The starting design is a 125-residue nanobody modelled against a putative multidrug ABC transporter ATP-binding protein from the Terrabacteria group, possibly a single domain of it. All structures and outcomes here come from computation, with nothing measured by experiment.

Target sequence: MAIVEARDLTKSFGEVQALRGLSLTVDEGEILGVLGPNGAGKTTTINILTTLMRPDEGTVRVADVDVLADPAAVRPLIGLTGQFAALDANLTARENLVLFGRLFKLGKSAAAARADELLADFGLTEAADRRTATFSGGMRRRLDLAASMIGNPRVLFLDEPTTGLDPRSRTMLWEVVRRLRDEGITVFLTTQYLEEADQLADRIIVIDHGTASPKAPPPNSRS

Starting design: QVQLVESGGGSVQAGGSLRLSCAASGSISGVLIAGWFRQAPGKEREGVAALNDYYGLTYYADSVKGRFTVSLDNAKNTVYLQMNSLKPEDTALYYCAATLLLPGGGGPLRSSAYWGQGTQVTVSA

Structure prediction before any mutation:
């Protein structure tokens, strides 16, 4: 069953038509890869699906919530990366995750336990007590993803998650994302790189000039 | 350029109140996360209060819970810290920090972290 449904989304910024009637679905527990070049509408789509932007026309449902009618109801169900950037670079990874857990109204001991769980799941336990200012780009990306999981979202939205990472860091992040999917998390990811889509996605759609079309499933799918 | 500017600091007697402001200026689309931090002389900086506007969540350090309130005025892109029942131990340099959403139609999701310069709060016995 589709946990994300977008139908006929349009969005313009002045004369630029970022979305021209975009439709897509994401089934629960799958990784949907949205492949396309910069400017194709990928980030506009994520911003609409995650309530950061309203479309000009169209409808959106996420986890059975009408996003446009009740955006506040859908936000707790969504994991969104990039939120960690405001937290203090002089805090340790553990301290940052505890702070974010407290923002999600976890008690002190529950926030500490959740932070430890995420540090372990994201391969950050040995670095947990280092300040995040000392982290590599790959480590910061994993910590940011870990922070997005604090609230146990049903759908995780990743906007070009490995851009700028070295090959080893990229592979490590892909392994984490696959494990999240294997645990039942639904993932929507955008990428301009075919390899990333092929390696991560259970299903790929191609976005170009604000519209979408399906692409054949990855080669190792069961028939 | 995008900046965060604090104001509202000053001196007050114990039991008094102050309201700190942190205004975001420049070309931005909004405030996603904001926090207030403080540093007393000779001590490490500590988190005081934070909000996440996306999730509608707030956090307060135990030492200020019930006395301080963090809030956001979206129309002015300004974050506030209302400080009531002030104690001498609240004396510190107070900093704001925020994740600001940058304008960018059709491009990648854009946000960046910014820090203010700090505003002094002094509470006398």
């Amino acid at each position: 069953m589709a946990i994300v449904e977008a139908r006929d989304l349009t969005k313009s910024f002045g004369e630029v038509q970022a979305l021209r009637g975009l439709s897509l679905t994401v089934d629960e527990g799958e990784i949907l890869g949205v492949l396309g070049p910069n400017g194709a509408g990928k980030t506009t789509t994520i911003n609409i699906l995650t309530t950061l932007m309203r479309p000009d026309e169209g409808t959106v449902r996420v986890a059975d919530v009408d996003v446009l009618a009740d955006p506040a109801a859908v936000r707790p169900l969504i994991g969104l990366t990039g939120q960690f950037a405001a937290l203090d670079a002089n805090l340790t990874a553990r301290e940052n995750l505890v702070l974010f857990g407290r923002l999600f109204k976890l008690g002190k001991s529950a926030a500490a336990a959740r932070a430890d769980e995420l540090l372990a799941d994201f391969g950050l336990t040995e670095a947990a007590d280092r300040r995040t200012a000392t982290f590599s780009g790959g480590m910061r990306r994993r910590l940011d993803l870990a922070a997005s999981m604090i609230g146990n979202p049903r759908v995780l939205f990743l906007d070009e998650p490995t851009t700028g990472l070295d090959p080893r860091s990229r592979t490590m992040l892909w392994e984490v994302v696959r494990r999240l999917r294997d645990e039942g998390i639904t993932v929507f990811l955008t990428t301009q790189y075919l390899e990333e889509a092929d390696q991560l996605a259970d299903r790929i759609i191609v976005i170009d000039h604000g519209t979408a079309s399906p692409k054949a499933p990855p080669p190792n799918s069961r028939s | 350029q995008v900046q965060l500017v604090e104001s509202g600091g000053g001196s007050v007697q114990a039991g008094g109140s102050l309201r700190l402001s942190c205004a975001a200026s420049g070309s931005i689309s909004g405030v996603l996360i904001a926090g207030w931090f403080r540093q007393a002389p000779g001590k490490e900086r500590e988190g005081v209060a934070a909000l996440n506007d996306y999730y509608g969540l707030t956090y307060y350090a135990d030492s200020v819970k019930g006395r301080f309130t963090v809030s956001l005025d979206n129309a002015k892109n300004t974050v506030y810290l209302q400080m009531n029942s002030l104690k001498p131990e609240d004396t510190a340099l107070y900093y704001c920090a925020a994740t600001l959403l940058l304008p960018g139609g059709g491009g990648p999701l854009r946000s960046s972290a910014y820090w203010g310069q700090g505003t002094q709060v002094t509470v006398s016995a």

Numbering runs sequentially along each chain and follows no antibody scheme. The nanobody's CDR1 rests on Gln83, in a target loop. CDR2 also reaches Gln83, while its Tyr54, Tyr55, Leu57 and Tyr59 spread over a largely helical surface that includes the target's Arg75 and Leu103. CDR3 follows the loop at Gly82 and Ala86 and extends to the target's Thr43 and Asp159. Each candidate is made from the baseline, the best design so far, and compared with it.

The first candidate carries Y55M and A113S. In CDR2, Tyr55 packs on the target's Arg75, Pro76 and Phe104 and hydrogen-bonds to the Ile78 backbone; in CDR3, Ala113 lies against the target's Ala86. The candidate ranks better, and both mutations enter the baseline. Met55 keeps the packing without the hydrogen bond, suggesting that a flexible nonpolar chain is enough here. Ser113 adds a hydrogen bond to the Ala86 backbone. Elsewhere, the binder's Lys65 is no longer close to the like-charged target Arg102, and its Asn52 loses a bond to Gln83. Either mutation could account for the gain.

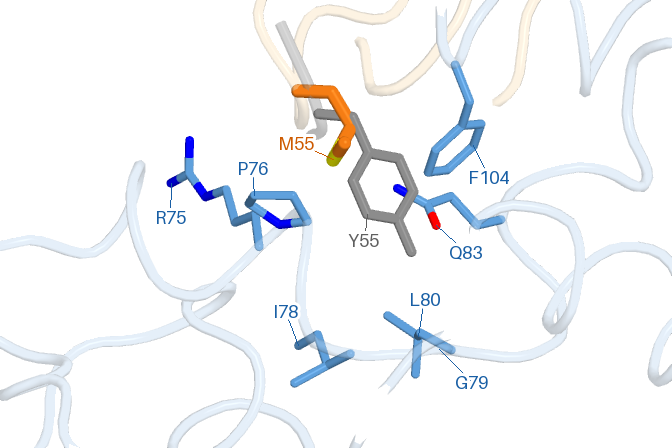
Y55M beside target Arg75, Pro76, Ile78 and Phe104, with the old side chain gray, the new one orange and target residues blue. Only one of the repeated predictions is pictured each time, with dashes for its possible hydrogen bonds; the text follows the consensus of the predictions, so the two can differ.

Next come I33Y in CDR1 and L57T in CDR2. Ile33 packs on the target's Gln83 and Phe84, and Leu57 on its Phe104 and Lys105. This pair ranks far worse, with no reliable placement on the target. Tyrosine may be too bulky against the loop, or threonine too short to cover Phe104.

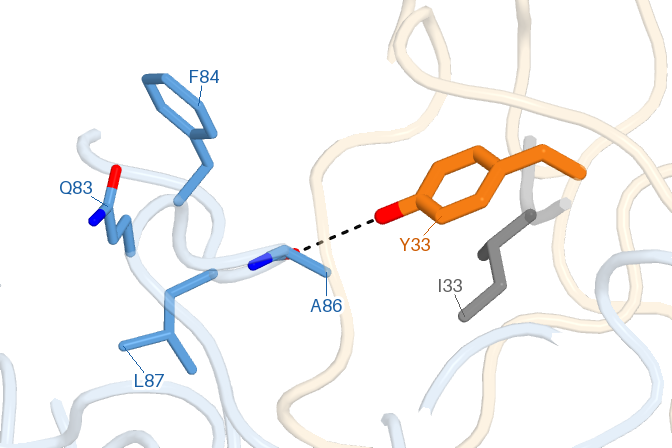
I33Y with target Gln83, Phe84, Ala86 and Leu87.

N52D is paired with L102P. The binder's Asn52, in CDR2, only grazes the target's Gln83, Phe84, Leu103 and Phe104, and its Leu102, in CDR3, has no persistent contact. The candidate underperforms badly in silico, and its position is uncertain. Aspartate would put a charge beside nonpolar groups and proline could distort CDR3, but such sparse contacts settle little.

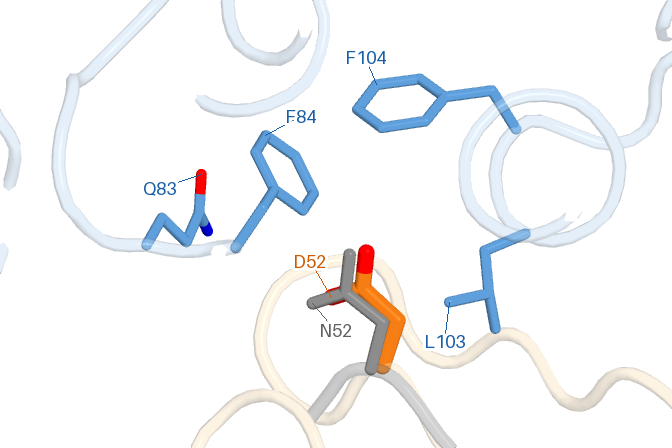
N52D, overlaid on the earlier design's pose, with target Gln83, Phe84, Leu103 and Phe104.

Y59S and S113G both shorten side chains. Tyr59 in CDR2 lies across the target's helical Leu99, Arg102 and Leu103, and Ser113 bonds to the Ala86 backbone. In the prediction this candidate comes out far behind, lacking a dependable binding mode. Losing the ring's broad surface, the serine hydroxyl or both could explain it.

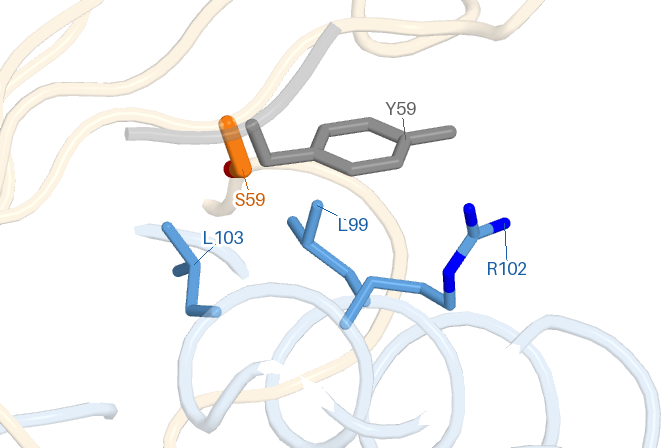
Y59S, overlaid on the earlier design's pose, with target Leu99, Arg102 and Leu103.

Another candidate combines I33A and M55G. Ile33 sits on the target's Gln83 and Phe84, and Met55 on its Arg75, Pro76 and Phe104. It ranks much worse and cannot be placed with confidence. Both mutations remove nonpolar surface, which probably leaves the interface poorly filled.

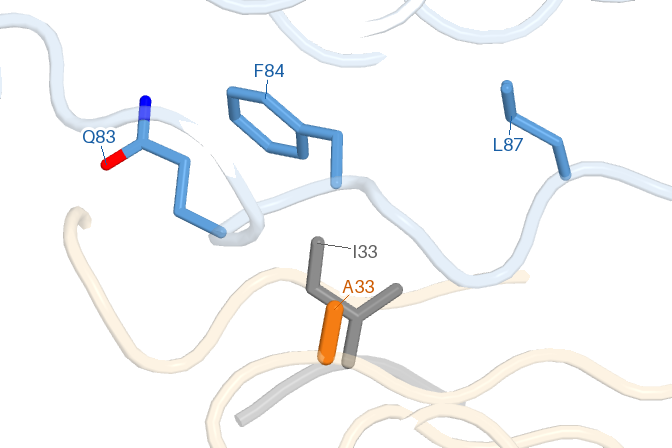
I33A with target Gln83, Phe84 and Leu87.

G35N and L57N introduce asparagines. Gly35 in CDR1 just brushes the target's Leu87, while Leu57 covers Phe104 and Lys105. The result falls far behind in the prediction, and no convincing complex emerges. There may be little room for a side chain at 35, or a small amide at 57 may cover Phe104 poorly.

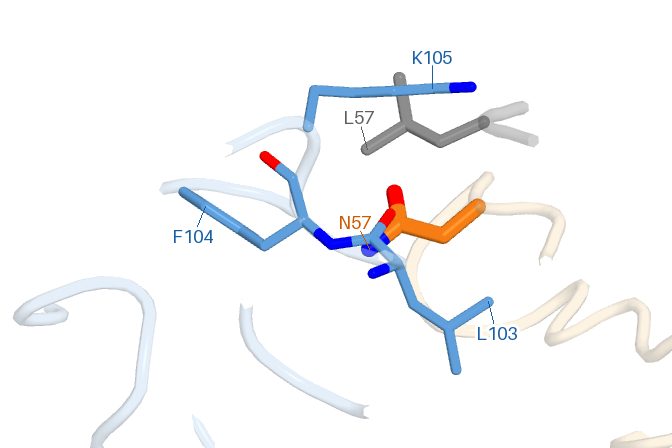
L57N with target Leu103, Phe104 and Lys105.

L32S and L109N replace leucines with polar residues. Leu32 in CDR1 packs on the target's Gln83; Leu109 in CDR3 now touches the target's Leu52 and bonds through its backbone to Asn47. The candidate outperforms the baseline in silico, and both mutations are kept. Ser32 hydrogen-bonds to the Gln83 backbone, whereas Asn109 makes no lasting contact. CDR3 also loses packing on the target's Phe13 and Thr43, while the Gly107 backbone gains a bond to Asp159 and framework Arg45 gains one to the target's Asn90 backbone. The benefit may come from the serine's bond or from CDR3 settling differently.

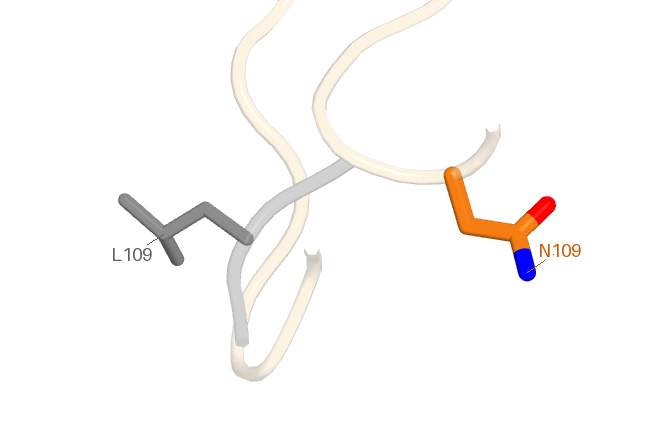
L109N, with the old binder overlaid on the new pose and no target residue near enough to draw.

Y54I and L57H both fall in CDR2. Tyr54 packs on the target's Thr50, Leu52, Arg75 and Gln83, with hydrogen bonds to Thr50 and Arg75. Leu57 lies on the target's Leu103, Phe104 and Lys105. This candidate comes out ahead in the prediction and becomes the baseline. Ile54 retains only the Gln83 contact, so the tyrosine's wider reach appears dispensable. His57 keeps the leucine's packing and adds a hydrogen bond to the Leu103 backbone, plausibly because its ring offers both a flat face and a donor. The binder's Arg45 trades its Asn90 bond for a salt bridge with Asp88. The mutations' separate shares are unknown.

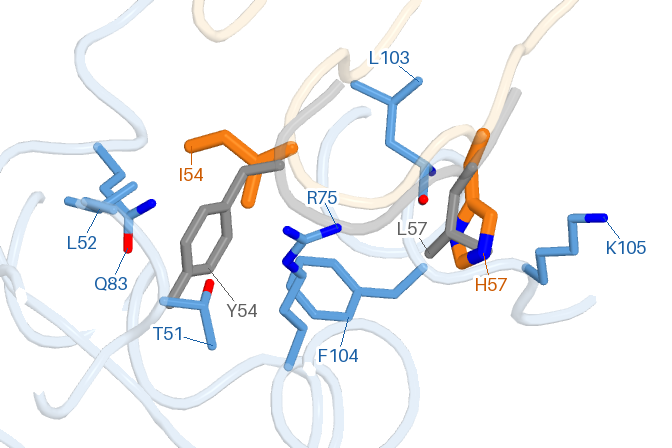
Y54I and L57H with target Leu52, Arg75, Gln83, Leu103, Phe104 and Lys105.

S113V and Y114L alter neighbors in CDR3. Ser113 bonds to the target's Ala86 backbone, and Tyr114 makes glancing contact with Leu87. The pair ranks far worse, leaving the nanobody's placement unresolved. Valine cannot make the serine's bond and may crowd the loop, though Tyr114 could also be supporting the shape of CDR3.

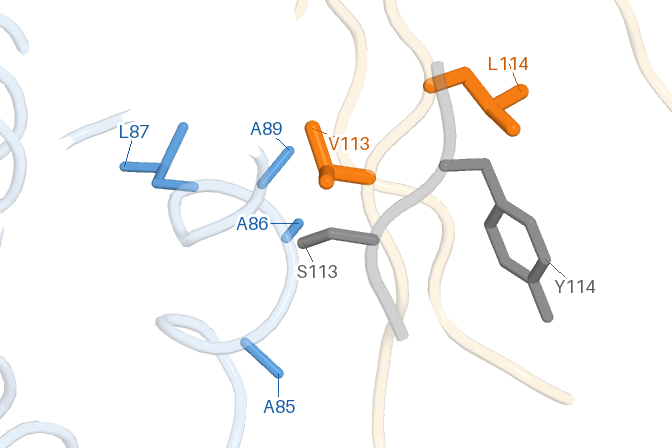
S113V and Y114L with target Ala85, Ala86, Leu87 and Ala89.

Y59R comes with T99S. Tyr59 rests on the target's Leu99, Arg102 and Leu103, and the binder's Thr99, in CDR3, now bonds to the Ala85 backbone. The candidate underperforms by a wide margin in silico, without a trustworthy pose. Arginine would bring positive charge close to the target's Arg102. Serine keeps a hydroxyl but lacks the methyl that may help orient it.

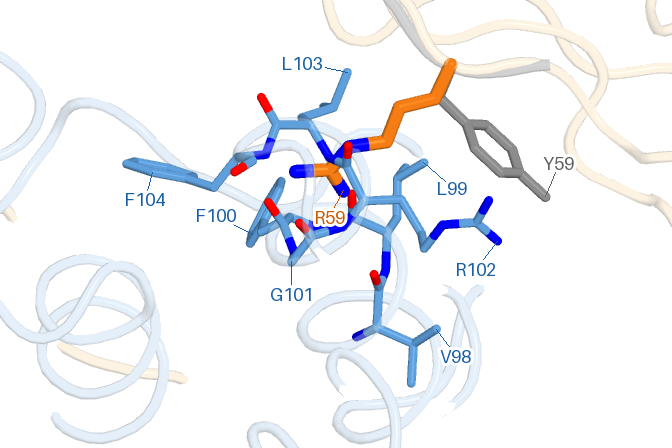
Y59R, overlaid on the earlier design's pose, with target Leu99, Arg102, Leu103 and their neighbors.

T99R and G107M enlarge CDR3 residues. Thr99 bonds to the target's Ala85 backbone, and Gly107 uses its own backbone to bond to Asp159. They rank much worse, and the model finds no firm arrangement. Both sites probably lie too close to the target for long side chains, although one clash could suffice.

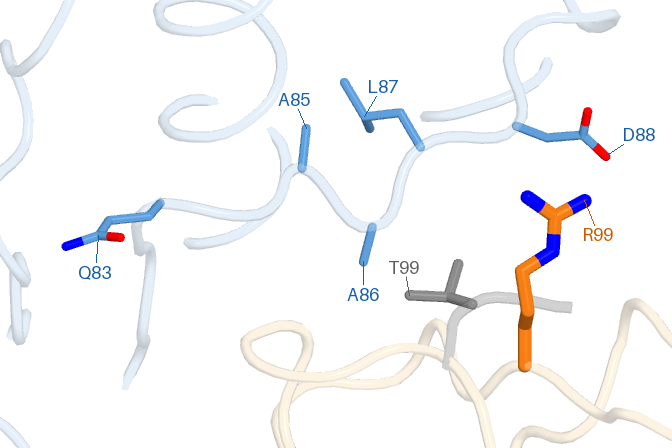
T99R with target Gln83, Ala85, Ala86, Leu87 and Asp88.

G107K is combined with S113A, at the residues that bond to the target's Asp159 and Ala86 respectively. The prediction puts this candidate far behind, with its docking in doubt. Lysine might seem suited to the target's acidic Asp159 and Glu160, but the existing bond uses the backbone and may depend on glycine's size or flexibility. Alanine also removes the hydroxyl at 113, so the cause is ambiguous.

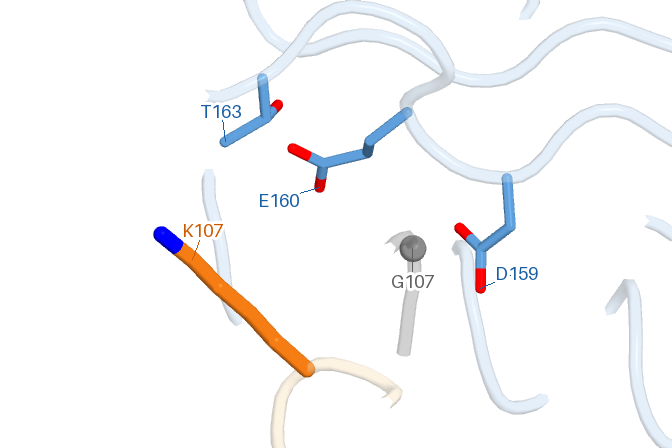
G107K, overlaid on the earlier design's pose, with target Asp159, Glu160 and Thr163.

Y59W and T99N change the ring lying on the target's Leu99, Arg102 and Leu103 and the hydroxyl bonded to its Ala85 backbone. This candidate ranks far worse and has no well-defined position. Tryptophan may be too large, or asparagine may have the wrong geometry for the bond. Tyr59 may fit better than smaller, charged or larger residues, but each replacement comes with another mutation.

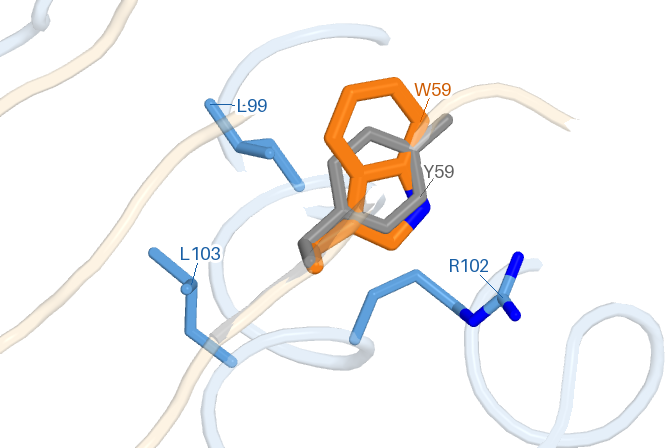
Y59W, overlaid on the earlier design's pose, with target Leu99, Arg102 and Leu103.

G107P and R110G adjoin the same target residue, Asp159. Gly107 bonds to it through the backbone, while Arg110 in CDR3 forms a salt bridge with it, hydrogen-bonds to Asn47 and packs on Leu80 and Gly82. The pair underperforms heavily in silico, and no pose is credible. Proline has no backbone NH and glycine has no charged side chain, so the hold on Asp159 is probably lost.

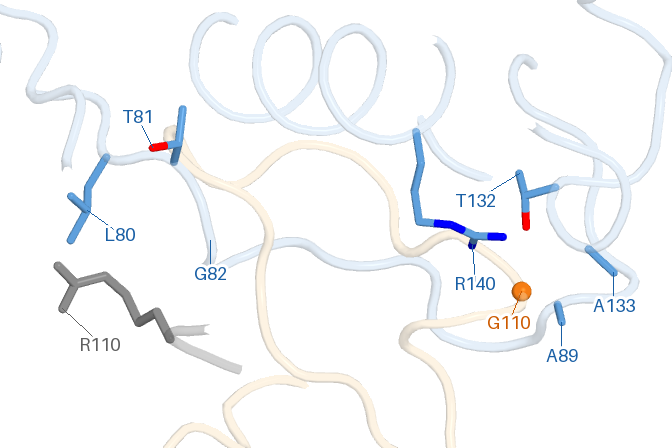
R110G, overlaid on the earlier design's pose, with target Leu80, Thr81, Gly82 and other nearby residues.

G35D and R110L affect Gly35, at the edge of the target's Leu87, and Arg110, which links to its Asn47 and Asp159. The candidate comes out far behind in the prediction. The nanobody sits differently: Leu110 packs on the target's Leu52, Arg75, Ile78 and Leu80, and Asp35 has no stable partner. Nonpolar packing seems a poor substitute for arginine's polar bonds, though a charge near Leu87 could also drive the shift.

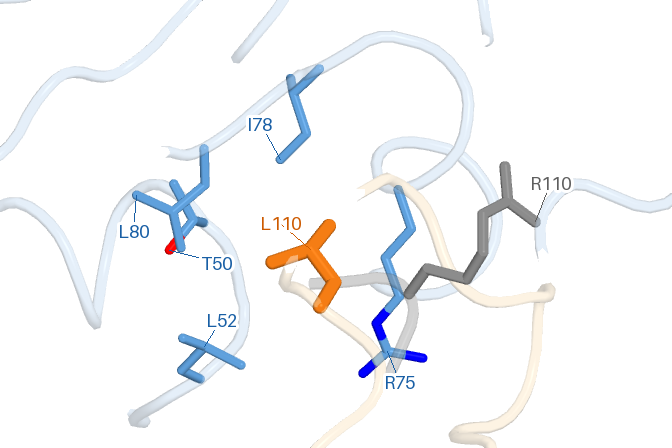
R110L, with the old binder overlaid on the new pose, beside target Thr50, Leu52, Arg75, Ile78 and Leu80.

I54Y and S113A restore starting residues in place of Ile54, which packs on the target's Gln83, and Ser113, which bonds to the Ala86 backbone. The candidate ranks far worse and yields no assured placement. Losing the serine's bond is a plausible factor, but both restored residues are accommodated in the starting design, so contacts alone do not explain so large a drop.

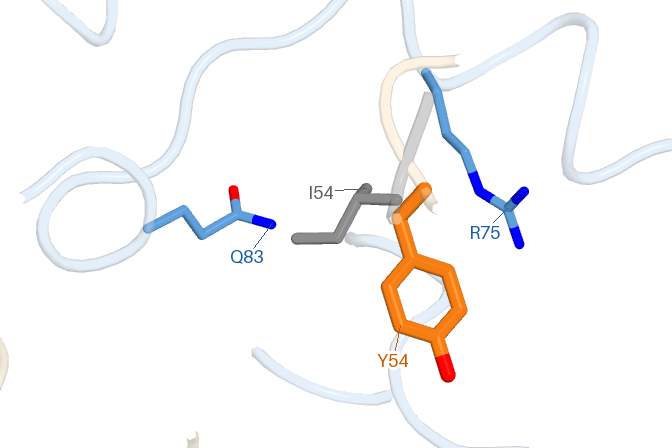
I54Y, overlaid on the earlier design's pose, with target Arg75 and Gln83.

The best design overall carries L32S, Y54I, Y55M, L57H, L109N and A113S. It ranks far better than the starting design, and its interface is predicted with confidence.

Final design: QVQLVESGGGSVQAGGSLRLSCAASGSISGVSIAGWFRQAPGKEREGVAALNDIMGHTYYADSVKGRFTVSLDNAKNTVYLQMNSLKPEDTALYYCAATLLLPGGGGPNRSSSYWGQGTQVTVSA

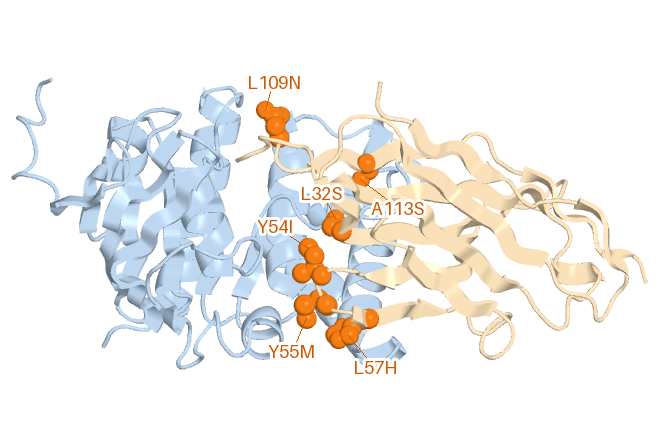
The whole final complex, with the target pale blue, the binder pale orange and side chains that differ from the start as orange spheres.

Because all mutations come in pairs, the preferences at individual positions are inferences. Along the target loop from Gly82 to Ala86, the predictions favor small hydroxyl residues that bond to its backbone: the binder's Ser32, Thr99, Ser111 and Ser113. They favor nonpolar cover for the nearby side chains, with Ile54 on Gln83, Ile33 on Phe84 and Leu87, and framework Phe37 on Leu87 and Leu91. On the target's helical surface, they favor a flexible Met55 against Arg75, Pro76 and Phe104, a ring that both packs and hydrogen-bonds as His57 does at Leu103, and Tyr59 across Leu99, Arg102 and Leu103. The binder's Arg45 and Arg110 pair with the target's Asp88 and Asp159, and Gly107 adds a backbone bond to the latter.

The predictions argue against adding side chains at the binder's Gly35 or Gly107, resizing Ile33 or Tyr59, stripping Met55, or putting threonine or asparagine at 57. They also disfavor giving up Thr99, Arg110 or Ser113, and placing positive charge near the target's Arg102 or negative charge against its nonpolar patches.